# Reading a minibinder's interface with a fimbrial protein

The starting design is an 84-residue minibinder that lays its first strand between two strands of its target, a fimbrial protein from Enterobacterales.

Target sequence: MKTIRYGLWTTVLLLAGPGWADEAQNLVLRGTVNVPPPCTLDESGTVKVDFGSQLGIRKVASGIYREKVPLMLKCEESSLSWQLVLTVTGNAAEFDADRATVVTAEQAGLGVKLYVGGEPFELNTPFKVNGNTLPEIEAVLVQNGDDAVLEEGTFTAQATLRAEYQ

Starting design: GKKNYKEATIIFTGSLVQIKIPFPDKGEKEAELDITDYQKPEKKIDKEAVLKELEKIKKEFNLSEKTFEIIKKEVFERIEEFLQ

Computed backbone of the complex, before any changes:
């Protein structure tokens, strides 16, 4: 700031000194510090999960066809109270009492059941991530009851996973 | 306020198959073995269960030892192809 040159040396120094520095430091410290969330999805795109081409029709009911969902979760250590929440959505299979299955496009009696941390990952239901523990997500090929009638052929199913902070 | 979330689309794919090996019949009887019925976790085949079923078919169809050994060899060769 322009100073008045008629013997106000002390005035210029006093006005430019401690008062402004303290306020600027306070404003910066109070308004700008955010600590990143502990976990994020590092990719906003398409994740492909292939069960393979050699799946036995009569073995679907046994639950042996399992695949990990390769989520690119980035977790940073943080002392914050931010809460990471995961929500999965999709075309729900009505036959699953756990409400954790997306139906395949080709066969209504064939679905992909999702698990998070070993428990059913219920569709449209927020899952709160424990801050220092990454959840494992698993997909299991399932059918509508022990007597489902399945046909040979390719199948597809789709889900959307949302990662969100609170 | 500002949107603060990330989304990913997960596409699940696969193919359901049957891998049936027919047995030579004796006229009116037919038998087959589906290799996929003997799958285990980690892309394995329950070969002991396959052998047990082959022994049942041998008895039911009264197969000679020579015929049985030929069929058993063919089944296990197909299993090895499946496991590749």
């Amino acid at each position: 700031m322009k100073t008045i040159r008629y013997g106000l040396w002390t005035t210029v120094l006093l006005l430019a000194g401690p008062g402004w520095a303290d306020e600027a430091q306070n404003l910066v410290l109070r308004g700008t510090v955010n600590v990143p969330p502990p976990c994020t999805l590092d990719e906003s795109g398409t994740v492909k999960v292939d069960f393979g081409s050699q799946l036995g029709i009569r073995k679907v009911a046994s639950g042996i066809y399992r695949e990990k969902v390769p989520l690119m979760l980035k977790c940073e250590e943080s002392s914050l109270s931010w809460q990471l929440v995961l929500t999965v959505t999709g075309n729900a299979a009505e036959f699953d009492a756990d409400r954790a299955t997306v139906v395949t496009a080709e066969q209504a009696g064939l679905g992909v059941k999702l698990y998070v941390g070993g428990e059913p990952f219920e569709l449209n239901t927020p899952f709160k991530v424990n801050g220092n523990t990454l959840p494992e997500i698993e997909a299991v090929l399932v059918q509508n009851g022990d007597d489902a009638v399945l046909e040979e052929g390719t199948f597809t199913a789709q889900a959307t996973l949302r990662a969100e902070y609170q | 306020g500002k949107k603060n979330y990330k989304e990913a689309t997960i596409i699940f794919t696969g193919s359901l198959v049957q891998i049936k090996i027919p047995f030579p019949d004796k006229g009116e009887k037919e038998a087959e073995l589906d290799i996929t019925d003997y799958q285990k976790p980690e892309k394995k085949i329950d070969k002991e269960a396959v052998l047990k079923e082959l022994e049942k078919i041998k008895k039911e169809f009264n197969l000679s030892e020579k015929t049985f050994e030929i069929i058993k060899k063919e089944v296990f060769e197909r299993i090895e192809e499946f496991l590749q």

Binder residues 6 to 15 form backbone hydrogen bonds with target residues 45 to 55 on one side and 155 to 163 on the other. The loop that follows, a more distant loop and the binder's second helix add contacts around target residues 54 to 59.

Nothing here was measured: the structures and binding effects are all computational predictions. Each mutant is made from, and compared with, the current lead, the best design up to that point.

## The loop after the first strand

Binder V17 rests against target Q54 and shares a backbone hydrogen bond with target L55. If V17F were built, would it be expected to outbind the starting design?

Result: Most likely, yes, and it becomes the current lead. F17 gives up the Q54 contact but adds a backbone bond to target I57, while binder D34 and T36 engage target K59. The ring gains no clear contact of its own, so it may help indirectly, by shaping the loop.

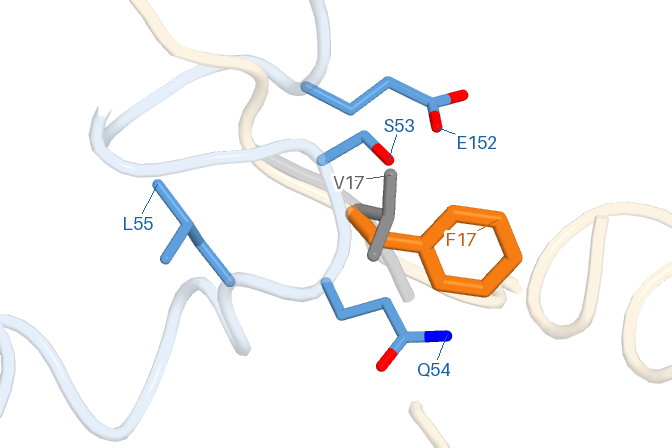
V17F near target S53, Q54, L55 and E152, with the old side chain gray, the new one orange and target residues blue. The close-ups each come from a single predicted structure, whose polar contacts are dashed; the text follows the consensus of the predictions, so the two can differ.

Binder L16 nestles among target L55, I57, L110, L150 and F155. What does L16D do to predicted affinity?

Result: It lowers it sharply. Of those neighbors, aspartate keeps only I57, and it sits near target E152. Losing hydrophobic contact while bringing like charges together probably explains the drop.

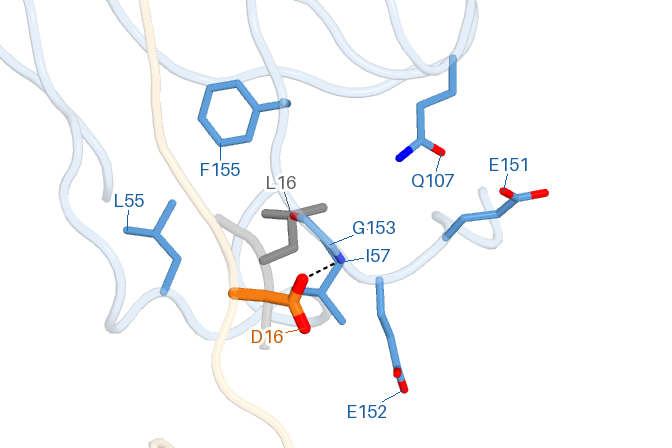
L16D with target L55, I57, E152 and F155.

L16W puts a large ring system into the same hydrophobic pocket. Is modelled binding preserved?

Result: No, it is greatly reduced. Tryptophan reaches further, to target V60, Y65 and L141, but binder F17 loses its backbone bond to target I57. The extra bulk may push the loop out of place.

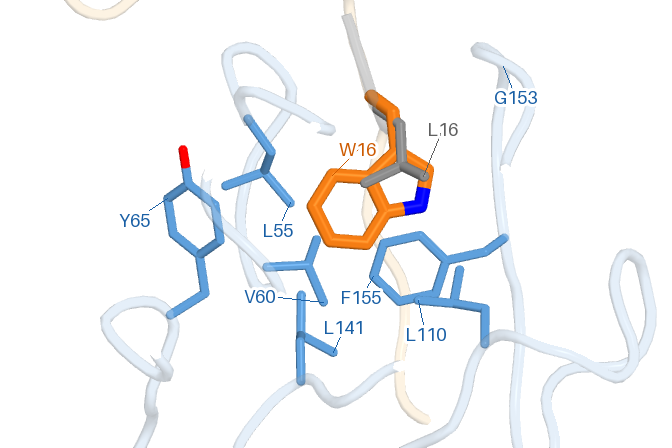
L16W with target L55, V60, Y65, L110 and L141.

Binder F17 bonds through its backbone to target L55 and I57. Is F17I a stronger binder in the prediction?

Result: No, it is far weaker. The mutant cannot be placed reliably on the target, so its contacts are unknown and the cause is uncertain.

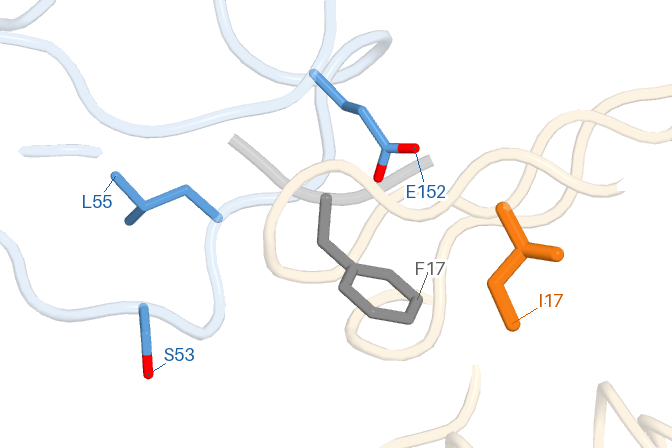
F17I laid onto the earlier design's pose, near target S53, L55 and E152.

## The second helix and second strand

Binder R78, in the second helix, forms a salt bridge with target E152. Is predicted binding tighter, looser or the same with R78E?

Result: Much looser. Glutamate finds no lasting partner on the target, presumably because the charge reversal turns attraction into repulsion.

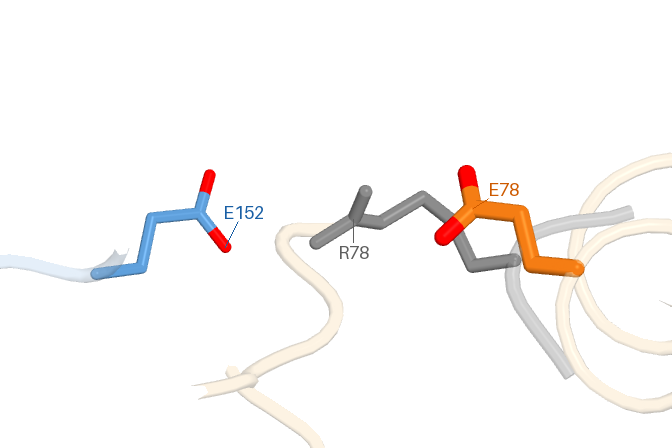
R78E with target E152.

In the same helix, binder F82 leans on target Q54 and bonds to it through the backbone. Would F82S be expected to beat the current lead?

Result: Probably not; it falls far short. Serine still touches and hydrogen-bonds to Q54, but binder L16 loses target L55 and binder D34 loses target K59. The ring may brace this part of the binder.

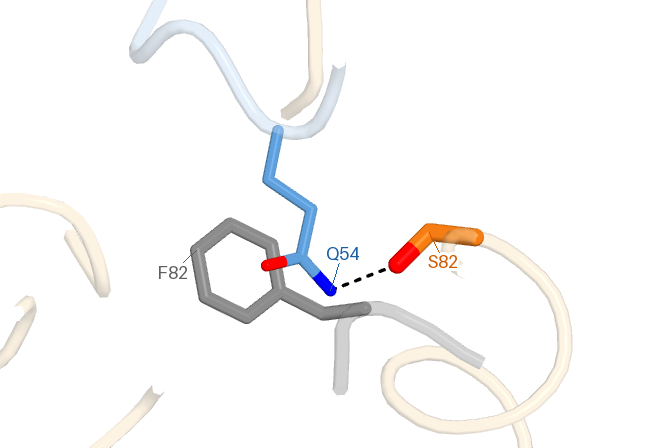
F82S with target Q54.

Binder K20, in the second strand, only grazes target E151. How does K20A change computed affinity?

Result: It lowers it. Alanine keeps no regular contact with the target. Lysine may offer a loose attraction to this acidic loop, though so faint a contact is thin evidence.

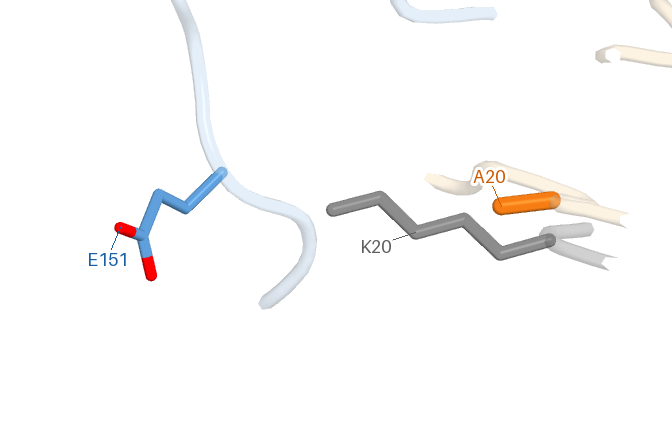
K20A with target E151.

## The first strand and its loop

Binder F12 is buried among target V49, F51, V69, V102, V112, L114, A139 and A157. Does predicted binding survive F12M?

Result: It is preserved and improved, and this mutant, which retains V17F, becomes the current lead. Methionine touches target V49, V102, V112, A157 and Q158, while binder I10 gains target L161. A flexible hydrophobic chain may fit this groove with less strain than a rigid ring, despite having fewer neighbors.

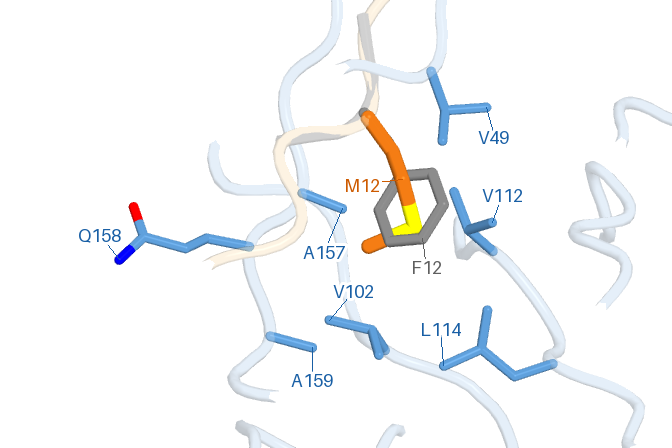
F12M with target V49, V102, V112, L114 and A157.

Binder F17 still holds target L55 and I57 by its backbone. Is F17H, with a smaller, polar ring, predicted to bind more strongly?

Result: No, far more weakly. Both backbone bonds remain, although binder Q18 loses some contact with target E152, as does binder E32 with target R58. These shifts hardly explain so large a drop.

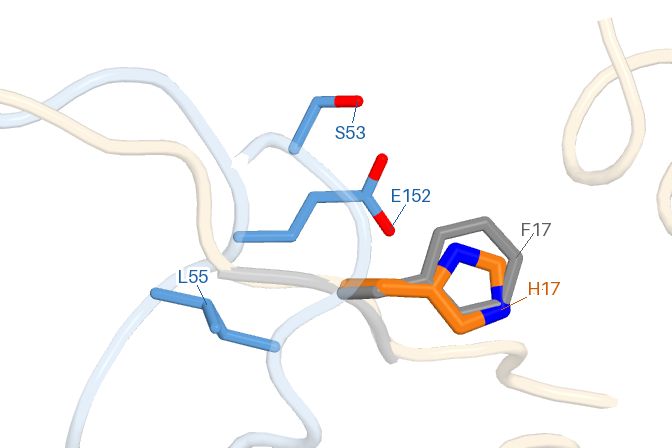
F17H near target S53, L55 and E152.

Binder L16 occupies its hydrophobic pocket and now also touches target E152. What is the predicted verdict on L16K: tighter, looser or the same?

Result: Looser. Lysine retains target I57, L110, L150 and F155 and bonds to the backbone of target E151 and G153, but loses target L55. Its long chain probably imitates leucine in part, at the cost of bringing a charge into the pocket.

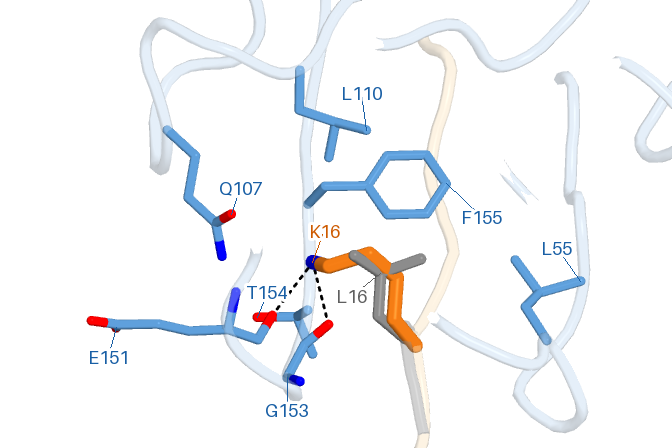
L16K with target L55, L110, E151, G153 and F155.

Binder A8 makes only a backbone bond, to target L161. Would A8K be expected to outdo the current lead?

Result: Probably not; they come out even, and the lead stays. Lysine lies along target L41, G45 and V47, forms a salt bridge with target D42 and bonds to the backbone of target E43. The cost of immobilizing and dehydrating it may cancel these gains.

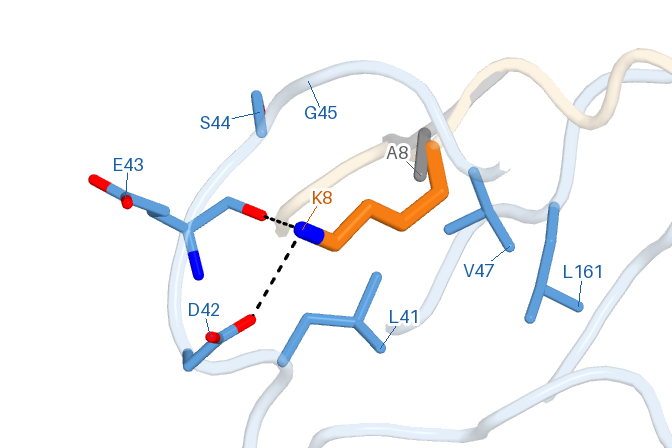
A8K with target L41, D42, E43, V47 and L161.

F17V restores the original valine at the binder position paired with target L55 and I57. What happens to modelled affinity?

Result: It falls steeply. Valine touches target Q54 and keeps both backbone bonds, so the I57 bond alone cannot account for phenylalanine's advantage. Binder D34 switches from target K59 to R58, and binder E32 loses R58, hinting at a wider rearrangement.

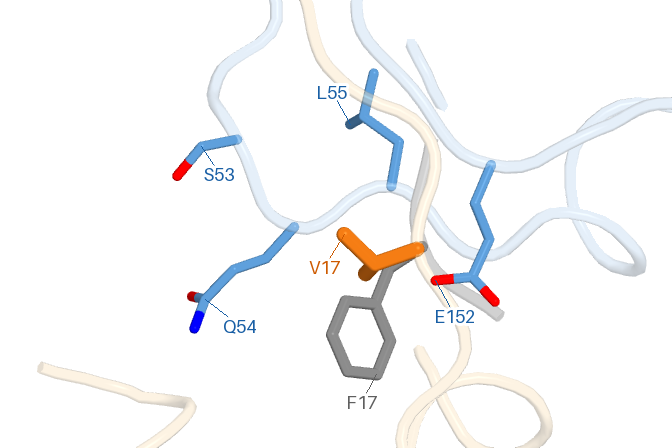
F17V near target S53, Q54, L55 and E152.

F17N places a small amide at that same backbone-paired position. Is predicted binding maintained?

Result: No, it is reduced. Asparagine keeps the pairing and adds side-chain bonds to the backbone of target S53 and L55. These may partly offset the loss of the ring, whose benefit the contacts leave unexplained.

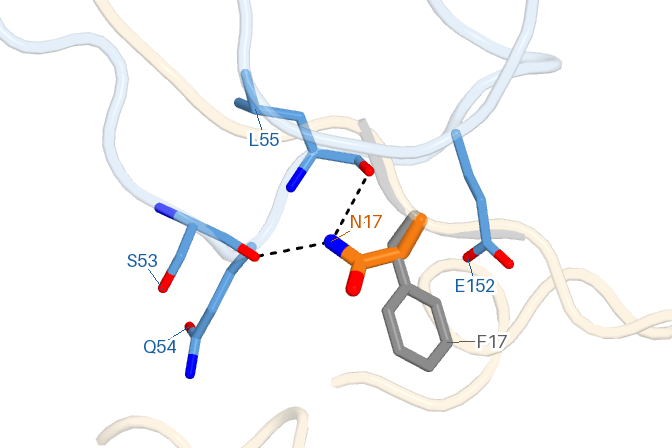
F17N near target S53, Q54, L55 and E152.

## The outer loops and both ends of the strand

Binder D34 forms a salt bridge with target K59. Is D34G computed to be a stronger binder?

Result: No, a much weaker one. Glycine merely brushes target G56, and binder T36 also loses its hydrogen bond to K59. Removing the charge and loosening the loop probably both contribute.

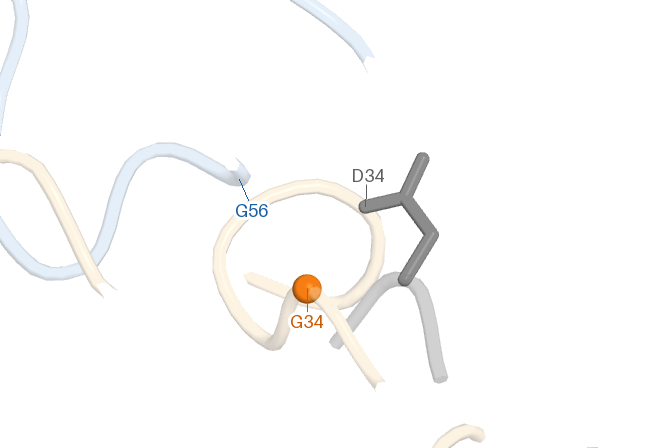
D34G near target G56, with the old binder laid onto the new pose.

Binder N4 lightly touches target A163, E164 and Y165. Should N4L bind more tightly, more loosely or the same, by prediction?

Result: About the same, so it is not kept. Leucine meets target P37 and makes a backbone bond to target Y165, but contacts this far out seem to add little.

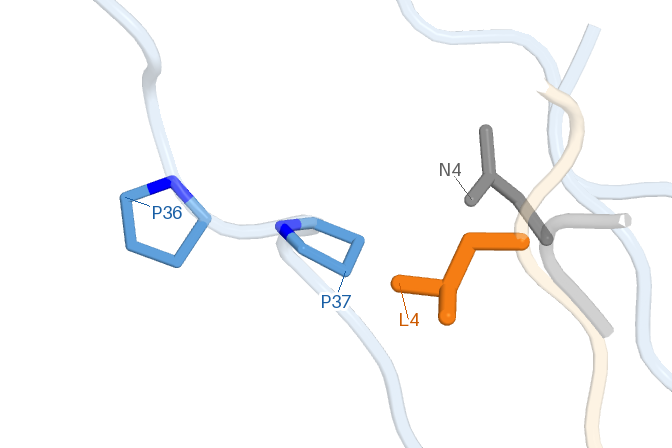
N4L with target P36 and P37.

Binder L16 reaches target L55, I57, L110, L150, E152 and F155. Would the smaller L16A be expected to surpass the current lead?

Result: Probably not; it falls short. Alanine keeps target L55, I57 and the backbone bond to target G153, but reaches none of the rest, likely leaving the pocket underfilled.

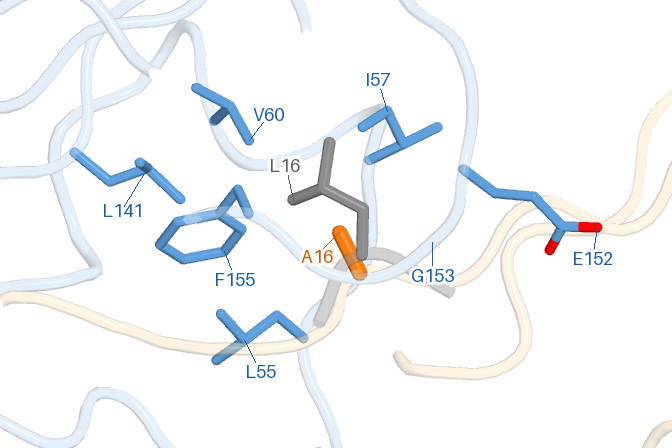
L16A with target L55, I57, G153 and F155.

Binder Y5 lies against target R162 and E164. What does Y5R do to predicted affinity?

Result: Nothing meaningful, and the lead is unchanged. Arginine instead touches target G45 and makes a backbone bond to target L41. This end of the strand appears able to trade one set of contacts for another.

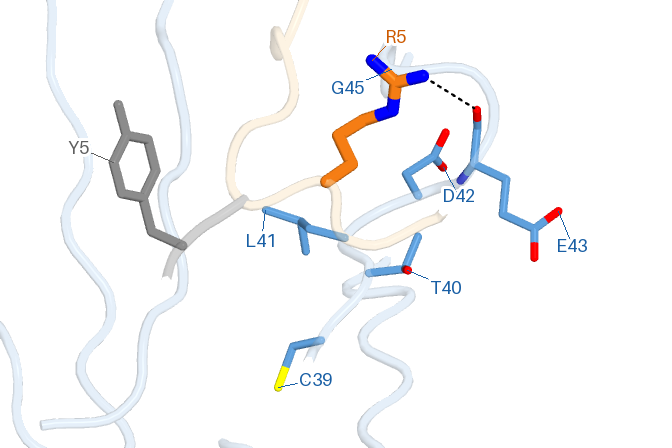
Y5R near target T40, L41, D42 and G45, with the old binder laid onto the new pose.

Binder S15 bonds through its backbone to target G52 and touches target S53. Does S15K preserve computed binding?

Result: Yes, essentially, with no gain to carry forward. Lysine keeps both contacts and adds target G153 and T154, suggesting that the backbone matters more here than the side chain.

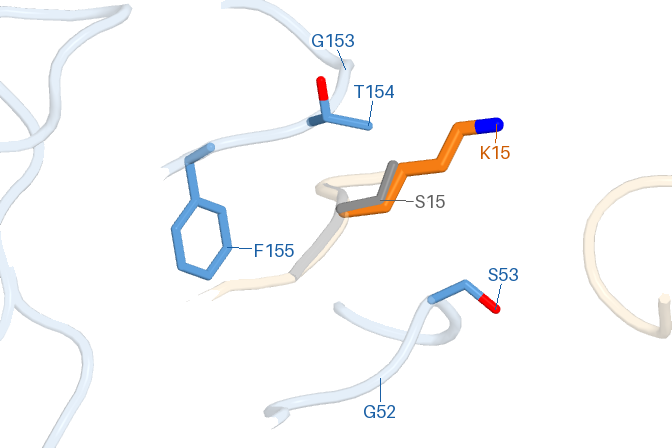
S15K with target G52, S53, G153 and T154.

## What the target asks of a binder

The best design overall carries V17F and F12M. Its interface is modelled with confidence, and it is predicted to bind far better than the start.

Final design: GKKNYKEATIIMTGSLFQIKIPFPDKGEKEAELDITDYQKPEKKIDKEAVLKELEKIKKEFNLSEKTFEIIKKEVFERIEEFLQ

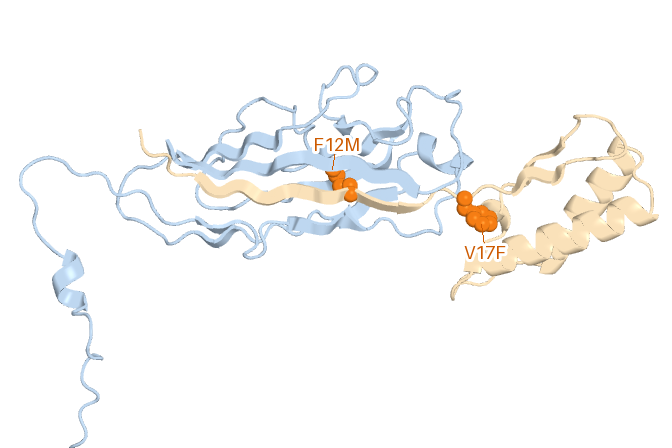
The whole final complex, with the target pale blue, the binder pale orange and the side chains that differ from the start as orange spheres.

The predictions favor a binder strand paired along both edges, with hydrophobic side chains facing into the groove: I10, and methionine over phenylalanine at 12. At binder position 16 they favor leucine, and disfavor charge, much greater bulk or a very short side chain. At 17, phenylalanine outperforms valine, isoleucine, histidine and asparagine, for reasons that remain unclear.

Around this core, the predictions favor complementary charges, with binder D34 facing target K59 and binder R78 and K20 near target E152 and E151. They also favor keeping the ring of binder F82 beside target Q54. Binder positions 4, 5, 8 and 15 each tolerate the one mutation tried, but new contacts there bring no clear predicted gain.